# An antibody Fv against a Bacillus cobalamin biosynthesis enzyme

The target was the bifunctional adenosylcobinamide kinase/adenosylcobinamide-phosphate guanylyltransferase from Bacillus, or possibly one domain of it. The site combined an exposed loop with a neighbouring helical surface, where hydrophobic side chains lay among charged ones.

Target sequence: MQFITGGTFNGKSRWVKENIDREREWLKLFHSETMPHPAGYEGLVVMEGLEYLVLSELRKGRNGDDVRMDFLSLFLKWKSWEDVSANEIIWIGSDISKGIVPIEAETRLWRDVTGWVYQDLVRESKEVYEIWFGLPTLLKG

Starting Fv: VH: EVQLLESGPGLVKPSQTLSLTCTVSGGSITSYNYSWSWIRQHPGKGLEWIGYIYDGGRTYYNPSLKSRVAMSVDTSKNQFSLTLSSVTAADTAVYYCARENSFVDYIGIWGQGTLVTVSS VL: DIQMTQSPSSLSASVGDRVTIACRASQSIVFMLNWYQQKPGKAPKLLIYAASRLDSGVPSRFSGSGSGTDFTLTISSVRPEDFATYFCQQYLNLPITFGQGTKVDIK

This is the structural model for those sequences.
């Protein structure tokens, strides 16, 4: 798996689009409450807005550790799906941990749990890039 | 609460098509974070997952059955359906419809089950 | 496909006994295993998900443990309502697969 991160509005999605030379399916998770399933997809899949799927689960009143484990299950399912020839997944998620620490409990919880989810995704990914003002930095690979 | 009920013929002749419908009550078939599945249990044996339908009609079928299986959703009737073609005596089983959680794939809600016998 | 093998296929127990059921996967499934209870003439019922997490309303005498390929369901002190067949199920890969079941009978 690949994971593309960086600050909001740093050109993550544009960079991914410019560096893909094959047919793909692009999923936008910004307002989704639907869990992305590996079944029914083949080839290249791009998942944009991972941090908002985390927020959706937390807004259900769920414990942060439980949400973290569910996202790890999701990543392991997609990693297993990649073991089929020509299948590849790219996750795009904004780093929401930078800047002023939020006062509101929900926003602080979202920041913390997204950070945990990103740590698990980094461990399961072969390549990790940070995009800063359109410039890629290879963090793992 | 959410309940699932299987309906369809209990007896099917060999080589014919088995058709089953699951009616969802107490909730919507378009609810997020769920997949709608069929599982069967052969007499005196274990459980076999047939497949599921999710995300507005996307399907996955067990490879052992995929050439003979089709699933569909009728959102206006709050139902989902299974067809299994070219049945043999080996397809005799109790058939369950079920609702699966999308994250952990546990099957939290099961229908009561319906026995389908394939016999001449 | 990931094959799930349960042992034993059946066992007899007296009320108050500790019961242990094993489930083995043909490859590592990390923690991605569920347990079900099925009473005669009834649909299966979820007991445990993600190897060790109890479903809502499941008594604390039930516990799950294990990771990788080897998993265990334990009933610490069997009650009359626990005599049933138990199934494990993996969810790492599709198709979803179940163990063949373990029947727990009253002695």
């Amino acid at each position: 798996m690949q994971f593309i991160t960086g600050g909001t509005f740093n050109g993550k999605s544009r960079w991914v689009k410019e560096n893909i030379d094959r047919e793909r399916e692009w999923l936008k998770l910004f307002h989704s409450e639907t869990m992305p399933h590996p079944a029914g997809y083949e080839g290249l899949v791009v998942m944009e807005g991972l941090e908002y799927l985390v927020l959706s689960e937390l807004r259900k009143g769920r414990n942060g550790d439980d949400v973290r484990m569910d996202f790890l299950s999701l990543f392991l399912k997609w990693k297993s799906w990649e073991d089929v020839s020509a299948n590849e997944i790219i996750w795009i998620g904004s780093d929401i941990s930078k800047g002023i620490v939020p006062i509101e409990a929900e926003t602080r919880l979202w920041r913390d749990v997204t950070g945990w989810v990103y740590q698990d995704l980094v461990r399961e990914s072969k390549e990790v890039y940070e995009i800063w003002f359109g410039l890629p930095t290879l963090l793992k690979g | 609460e959410v309940q699932l009920l299987e309906s369809g013929p209990g007896l099917v002749k060999p080589s014919q098509t088995l058709s089953l419908t699951c009616t969802v009550s107490g909730g919507s078939i378009t609810s997020y974070n769920y997949s709608w599945s069929w599982i069967r249990q052969h007499p005196g044996k274990g459980l076999e997952w047939i497949g599921y339908i999710y995300d507005g009609g996307r399907t996955y079928y067990n490879p052992s059955l995929k050439s003979r299986v089709a699933m569909s959703v009728d959102t206006s009737k709050n139902q989902f359906s299974l067809t299994l073609s070219s049945v043999t005596a080996a397809d005799t089983a109790v058939y369950y419809c079920a609702r699966e959680n999308s994250f952990v794939d546990y099957i939290g809600i099961w229908g009561q089950g319906t026995l389908v016998t394939v016999s001449s | 496909d990931i094959q799930m093998t349960q042992s034993p296929s059946s066992l007899s127990a007296s009320v108050g006994d500790r019961v242990t059921i094993a489930c083995r996967a043909s490859q590592s499934i990390v923690f991605m295993l569920n347990w079900y209870q099925q009473k005669p003439g009834k649909a299966p019922k979820l007991l445990i998900y993600a190897a060790s997490r109890l479903d809502s309303g499941v008594p604390s005498r039930f516990s799950g443990s294990g990771s990788g390929t080897d998993f265990t369901l334990t009933i610490s002190s069997v009650r009359p309502e626990d005599f049933a067949t138990y199934f494990c199920q993996q969810y790492l890969n599709l198709p979803i697969t179940f163990g063949q079941g373990t029947k727990v009978d009253i002695k």

All structures and binding effects described here were computed, and it would take experiments to confirm them. Numbering is sequential along each chain and follows no antibody scheme. Binder residues are marked heavy or light, and the rest belong to the target.

In the starting model, heavy CDR-H1 and CDR-H2 lay along the target loop from E33 to Y41. From CDR-H3, heavy F103 reached in among M35, E57, D70 and F71, while heavy D105 formed a salt bridge with K77. The light chain covered the helical surface from D66 to S80.

## CDR-H1 at the loop and CDR-L1 on the helix

Round 1 tried heavy Y32T, and the predicted consequence was preserved binding. The CDR-H1 tyrosine had rested against target E33 and T34. The smaller threonine reached only E33, and heavy S102 also lost its contact with M35. The aromatic ring apparently contributed little, but removing it brought no gain, so the starting design stayed.

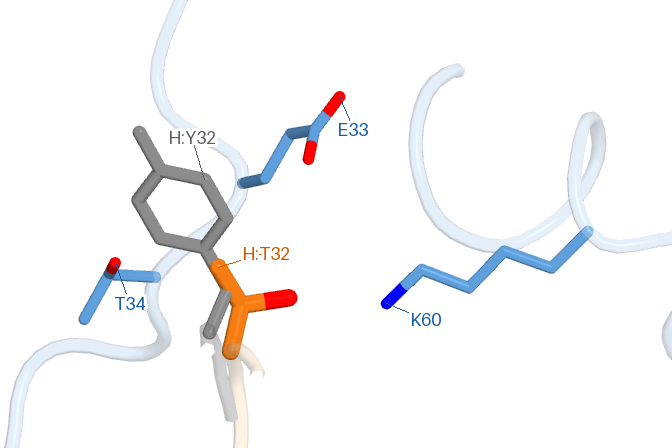
Heavy Y32T near target E33, T34 and K60, with the old side chain in gray, the new one in orange and target residues in blue. In every panel, a dashed line is a polar contact in that particular model; the text goes by what most predictions agree on, which may be fewer bonds.

When light V30N/M32L was made in round 2, the Fv was predicted to bind the target better. In CDR-L1, light N30 lay against target L76 as the valine had. Light M32 had stretched across S73, L76 and K77, whereas the leucine touched only L76, and the backbone hydrogen bond from heavy S102 to K77 disappeared.

These losses did not explain the gain. Leucine is less flexible than methionine and may have cost less to fix in place, or asparagine may have suited a partly exposed position, but neither edit was tested alone. Both were carried forward in the new best design so far.

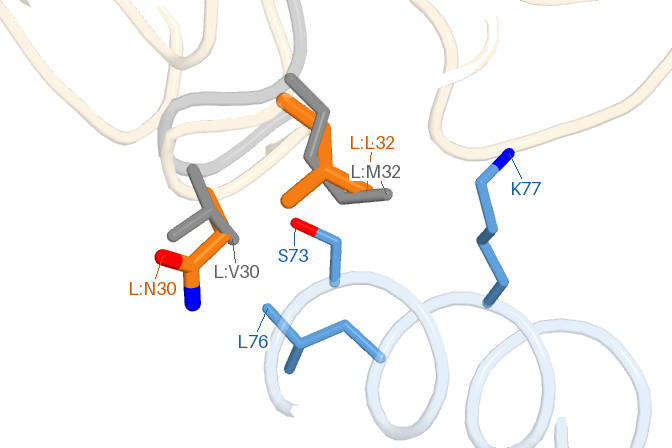
Light V30N/M32L with target S73, L76 and K77.

In round 3, the heavy Y32N variant performed on par with the best design so far in predicted binding. The tyrosine, which by now touched only target E33, gave way to an asparagine touching both E33 and T34. The added contact brought no evident benefit, and the edit was left behind.

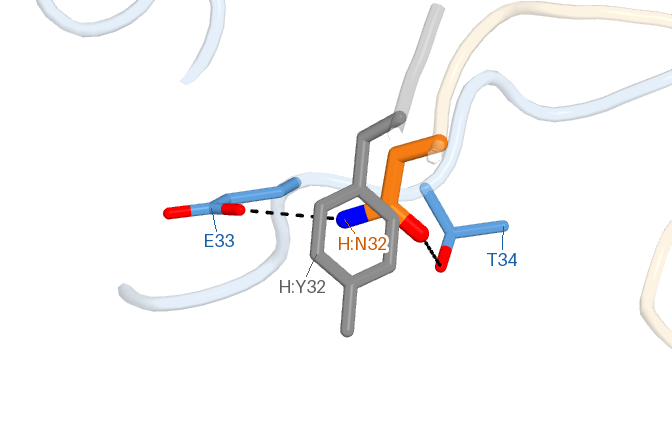
Heavy Y32N beside target E33 and T34.

## CDR-H2 and the aromatic contacts

Heavy G56N, compared in round 4 with the best design so far, was predicted to reduce affinity. The CDR-H2 glycine had made no steady contact, and the asparagine only grazed target T34. Elsewhere, heavy N33 switched its hydrogen bond from K60 to E57 and light L94 met H37, while heavy Y54 lost its bond to the A39 backbone and light L92 left L76. Glycine allows backbone angles that are costly for most residues, so replacing it may have reshaped the loop and shifted the Fv. The glycine stayed.

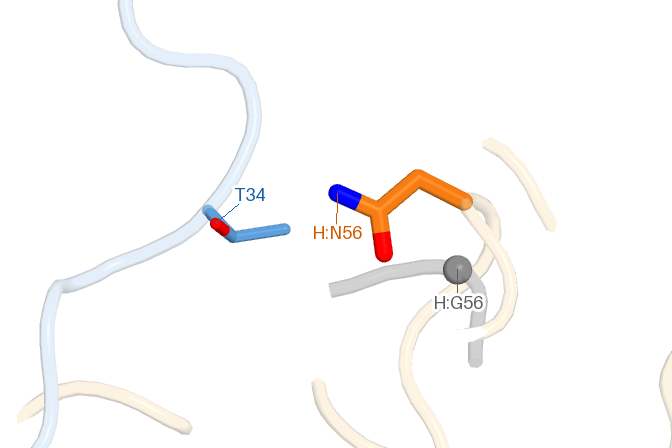
Heavy G56N next to target T34.

Relative to the best design so far, light F31Y/Y91K in round 5 made the Fv a far poorer predicted binder. Light Y31 kept the phenylalanine's contacts with target M69, L72 and L76. In CDR-L3, light Y91 had made a backbone hydrogen bond to K77, which the new lysine hardly reached. Heavy S102 also came away from M35, and heavy F103 from L74.

A lysine near K77 may have been repelled, the missing ring may have supported CDR-H3, or the new hydroxyl may have sat badly on a hydrophobic patch. The pairing left the cause open, and neither edit was kept.

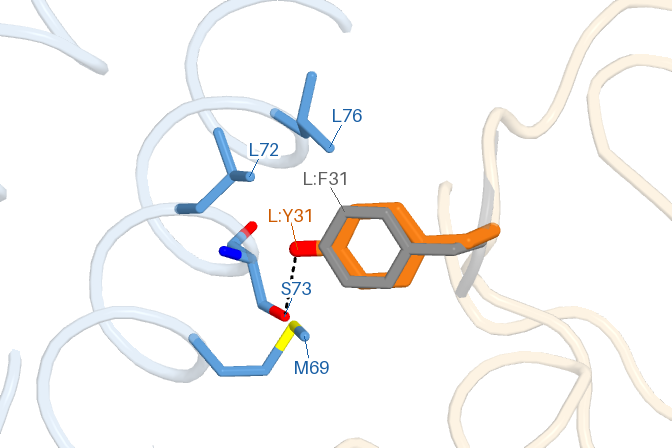
Light F31Y with target M69, L72, S73 and L76.

Round 6 introduced heavy S35H in CDR-H1, with the computed consequence that binding held steady. The serine had only brushed target H37, and the histidine settled against it. The cost of stripping water from a polar ring may have offset the closer fit. Serine was retained.

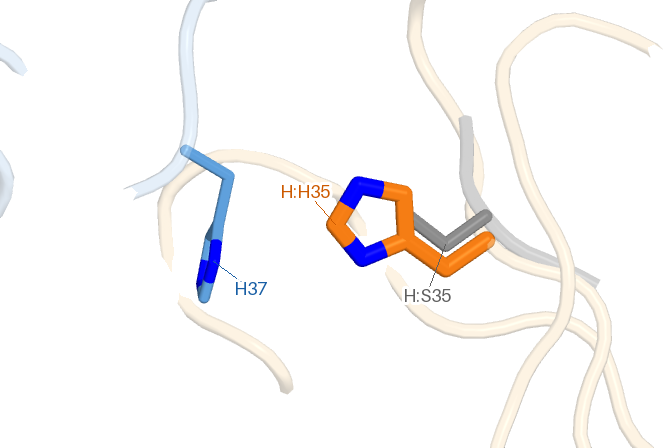
Heavy S35H beside target H37.

When heavy Y60K and light F31L were made together in round 7, the Fv was expected to bind worse than the best design so far. Heavy K60 kept the tyrosine's contact with target A39 and added a hydrogen bond to its backbone. Light L31, however, found no steady partner where the phenylalanine had covered M69, L72 and L76.

Heavy V104 gained a contact with S73 and light Y49 a hydrogen bond to D66, but heavy Y54 lost its bond to A39, heavy S102 left M35 and light L92 left L76. Uncovering the hydrophobic patch seemed the likeliest cause, although the heavy edit could have contributed. Both were dropped.

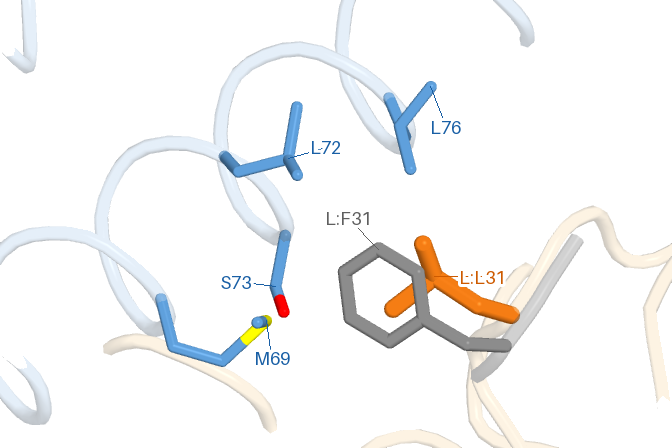
Light F31L with target M69, L72, S73 and L76.

## Near the acidic residues and target M35

Round 8 revisited heavy Y32T, now alongside light V30N/M32L, and the variant's modelled binding was on par with the best design so far. Threonine touched target E33 just as tyrosine had. Heavy N33 traded its hydrogen bond to K60 for one to the M35 backbone, and heavy S102 lost contact with M35. The ring again looked dispensable, though the edit was not adopted.

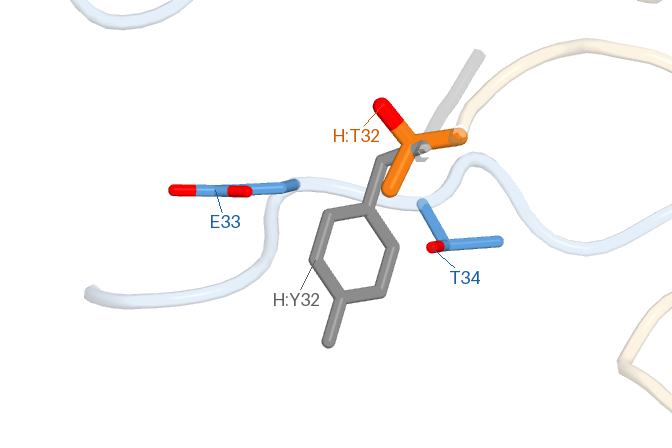
Heavy Y32T with target E33 and T34.

Light A50R in round 9, compared with the best design so far, was predicted to preserve affinity. The CDR-L2 alanine had touched target M69, and arginine kept that contact while adding salt bridges to D66 and D70. It also came close to the positively charged target R62, and heavy N33 lost its bond to K60. Surface salt bridges compete with water, and the nearby like charge may have cancelled what benefit remained. Alanine stayed.

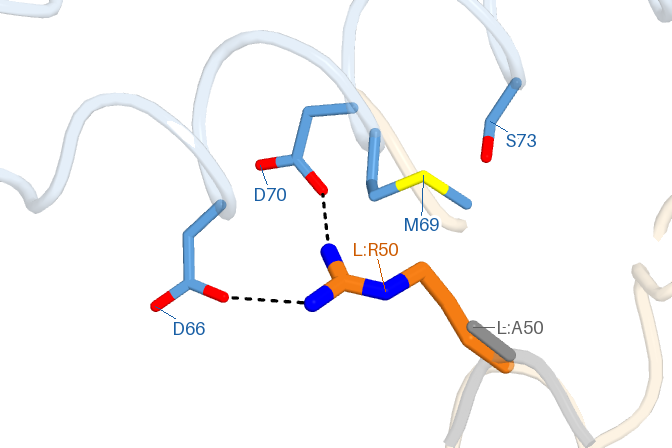
Light A50R among target D66, M69, D70 and S73.

Relative to the best design so far, heavy S102L in round 10 made the Fv a poorer binder in the prediction. The CDR-H3 serine had touched target M35, and leucine touched both M35 and H37, so the contacts alone did not account for the decline. A branched hydrophobic group may have crowded this partly polar spot beside heavy F103. The edit was discarded.

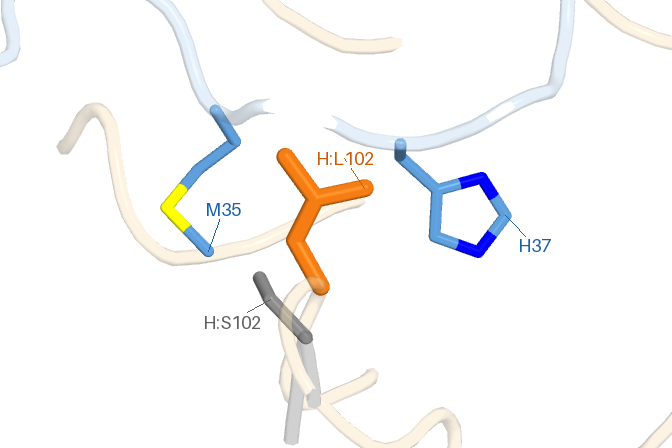
Heavy S102L with target M35 and H37.

Round 11 brought heavy Y32H, whose predicted consequence was essentially unchanged binding. Histidine kept the tyrosine's contact with target E33 and added hydrogen bonds to E33 and T34, while heavy Y54 lost its bond to the A39 backbone and heavy S102 its contact with M35. Tyrosine remained. With threonine, asparagine and histidine all equivalent to it, this looked like a tolerant position where new hydrogen bonds largely replaced bonds to water.

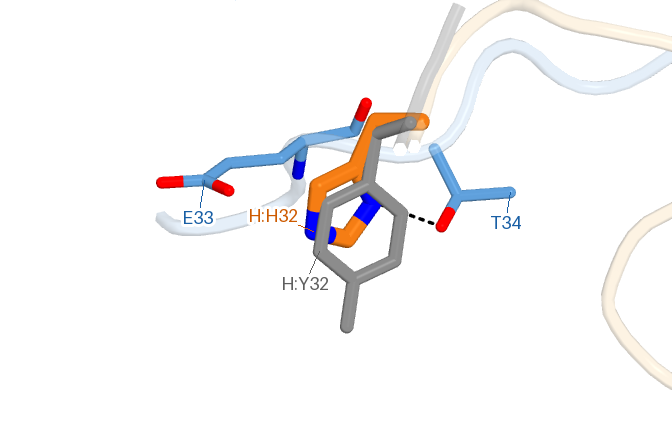
Heavy Y32H next to target E33 and T34.

## CDR-L3 and CDR-H3 along the helix

When light N93W was made in round 12, the Fv was predicted to bind worse than the best design so far. The asparagine had hydrogen-bonded to target S80, and tryptophan exchanged that bond for packing against S80, W81 and V84. Light L92 lost L76, and the bonds from heavy N33 to K60 and heavy Y54 to A39 went too. The large ring may have gained its new surface by displacing the rest of the Fv, and it was not kept.

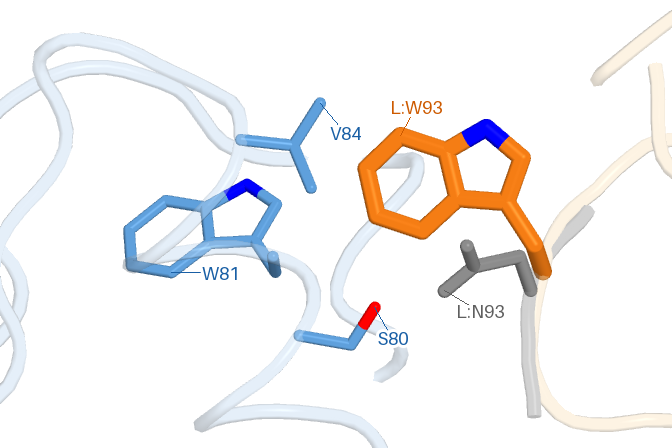
Light N93W with target S80, W81 and V84.

In round 13, the light N30L/L92N variant was computed to perform far worse against the target than the best design so far. Light N30 had touched L76, and light L92 both L76 and S80. The variant could not be placed reliably on the target, so its contacts were unknown. Putting a polar amide in place of the leucine beside L76 was a plausible cause, but its effect could not be separated from the other edit. The pair was set aside.

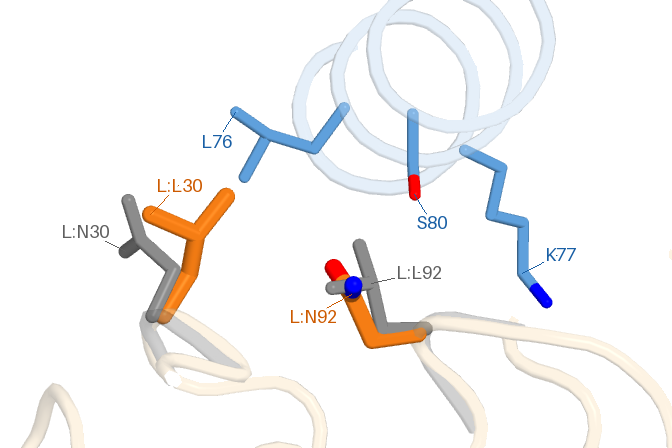
Light N30L/L92N, laid onto the earlier design's pose, with target L76, K77 and S80.

Light L92Y alone in round 14, compared with the best design so far, was predicted to reduce affinity. Tyrosine stayed against target S80 and made a backbone hydrogen bond to it, but gave up the leucine's contact with L76. Heavy S102 regained its backbone bond to K77, and heavy N33 switched from K60 to E57. The contact between light L92 and L76 had also vanished in rounds 4, 7 and 12, each time with weaker predicted binding, which suggested that it mattered. Leucine stayed.

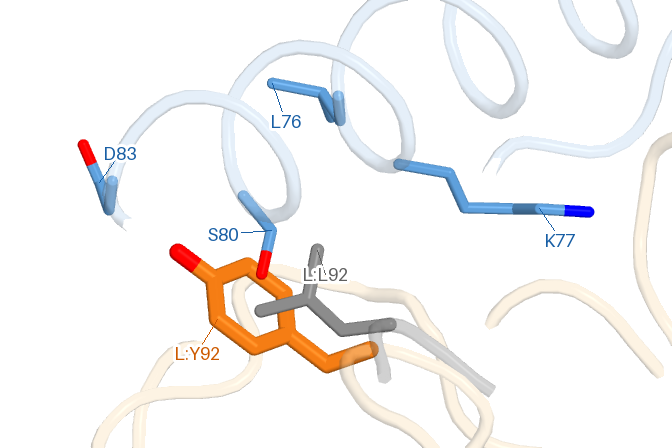
Light L92Y with target L76, K77, S80 and D83.

Relative to the best design so far, heavy V104H in round 15 made the Fv a better predicted binder. The CDR-H3 valine had leaned on target D70 without offering the carboxylate a polar partner. Histidine kept that contact, hydrogen-bonded to D70 and extended onto M69, so its polar ring seemed to suit the boundary between an acidic and a hydrophobic residue.

Farther away, heavy Y32 met target S32, heavy Y54 bonded to the H37 backbone and heavy R58 recovered its starting salt bridge with E25. Part of the gain may therefore have come from better seating of the whole heavy chain. The edit was kept.

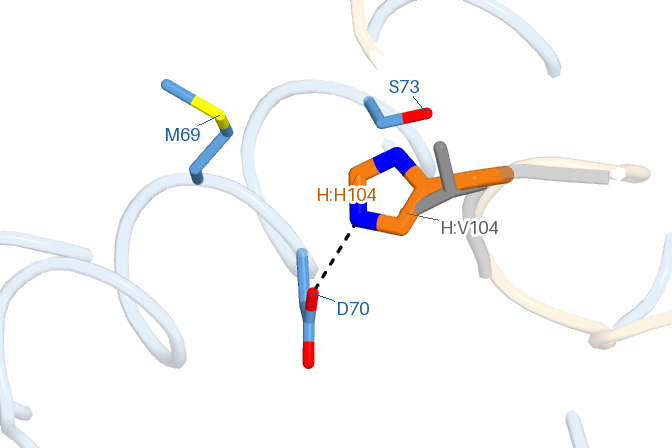
Heavy V104H with target M69, D70 and S73.

## The whole interface

The best design overall carried light V30N/M32L and heavy V104H. It was predicted to bind far better than the starting Fv, and its interface was modelled with confidence.

Final Fv: VH: EVQLLESGPGLVKPSQTLSLTCTVSGGSITSYNYSWSWIRQHPGKGLEWIGYIYDGGRTYYNPSLKSRVAMSVDTSKNQFSLTLSSVTAADTAVYYCARENSFHDYIGIWGQGTLVTVSS VL: DIQMTQSPSSLSASVGDRVTIACRASQSINFLLNWYQQKPGKAPKLLIYAASRLDSGVPSRFSGSGSGTDFTLTISSVRPEDFATYFCQQYLNLPITFGQGTKVDIK

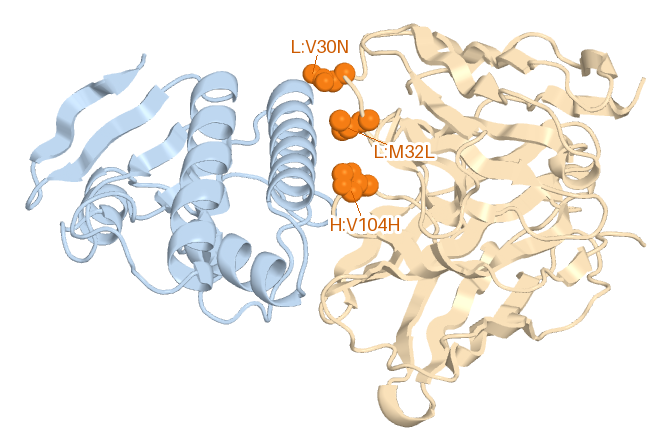
The final complex, with the target in pale blue, the binder in pale orange and the side chains that differ from the start as orange spheres.

On the helix, the predictions favored hydrophobic cover around target L76: phenylalanine at light 31 and leucine at light 92, with leucine at light 32 and asparagine at light 30 supported as a pair. Polar contacts flanked this patch, from light N93 to S80 and light R53 to D66. In CDR-H3, they favored a small serine at heavy 102 and a hydrogen-bonding histidine at heavy 104. Heavy F103 and D105 anchored the centre of the model, while heavy Y52, Y54 and R58 held the target loop, though none of these was tested by an edit.

Heavy 32, heavy 35 and light 50 accepted the substitutions tried without benefit. The predictions disfavored added bulk at heavy 56, heavy 102, light 92 and light 93, as well as the paired edits that removed the ring at light 31 or light 91 or made light 92 polar. Extra contacts alone were a poor guide, and the predictions favored side chains that matched the local chemistry while leaving L76 covered.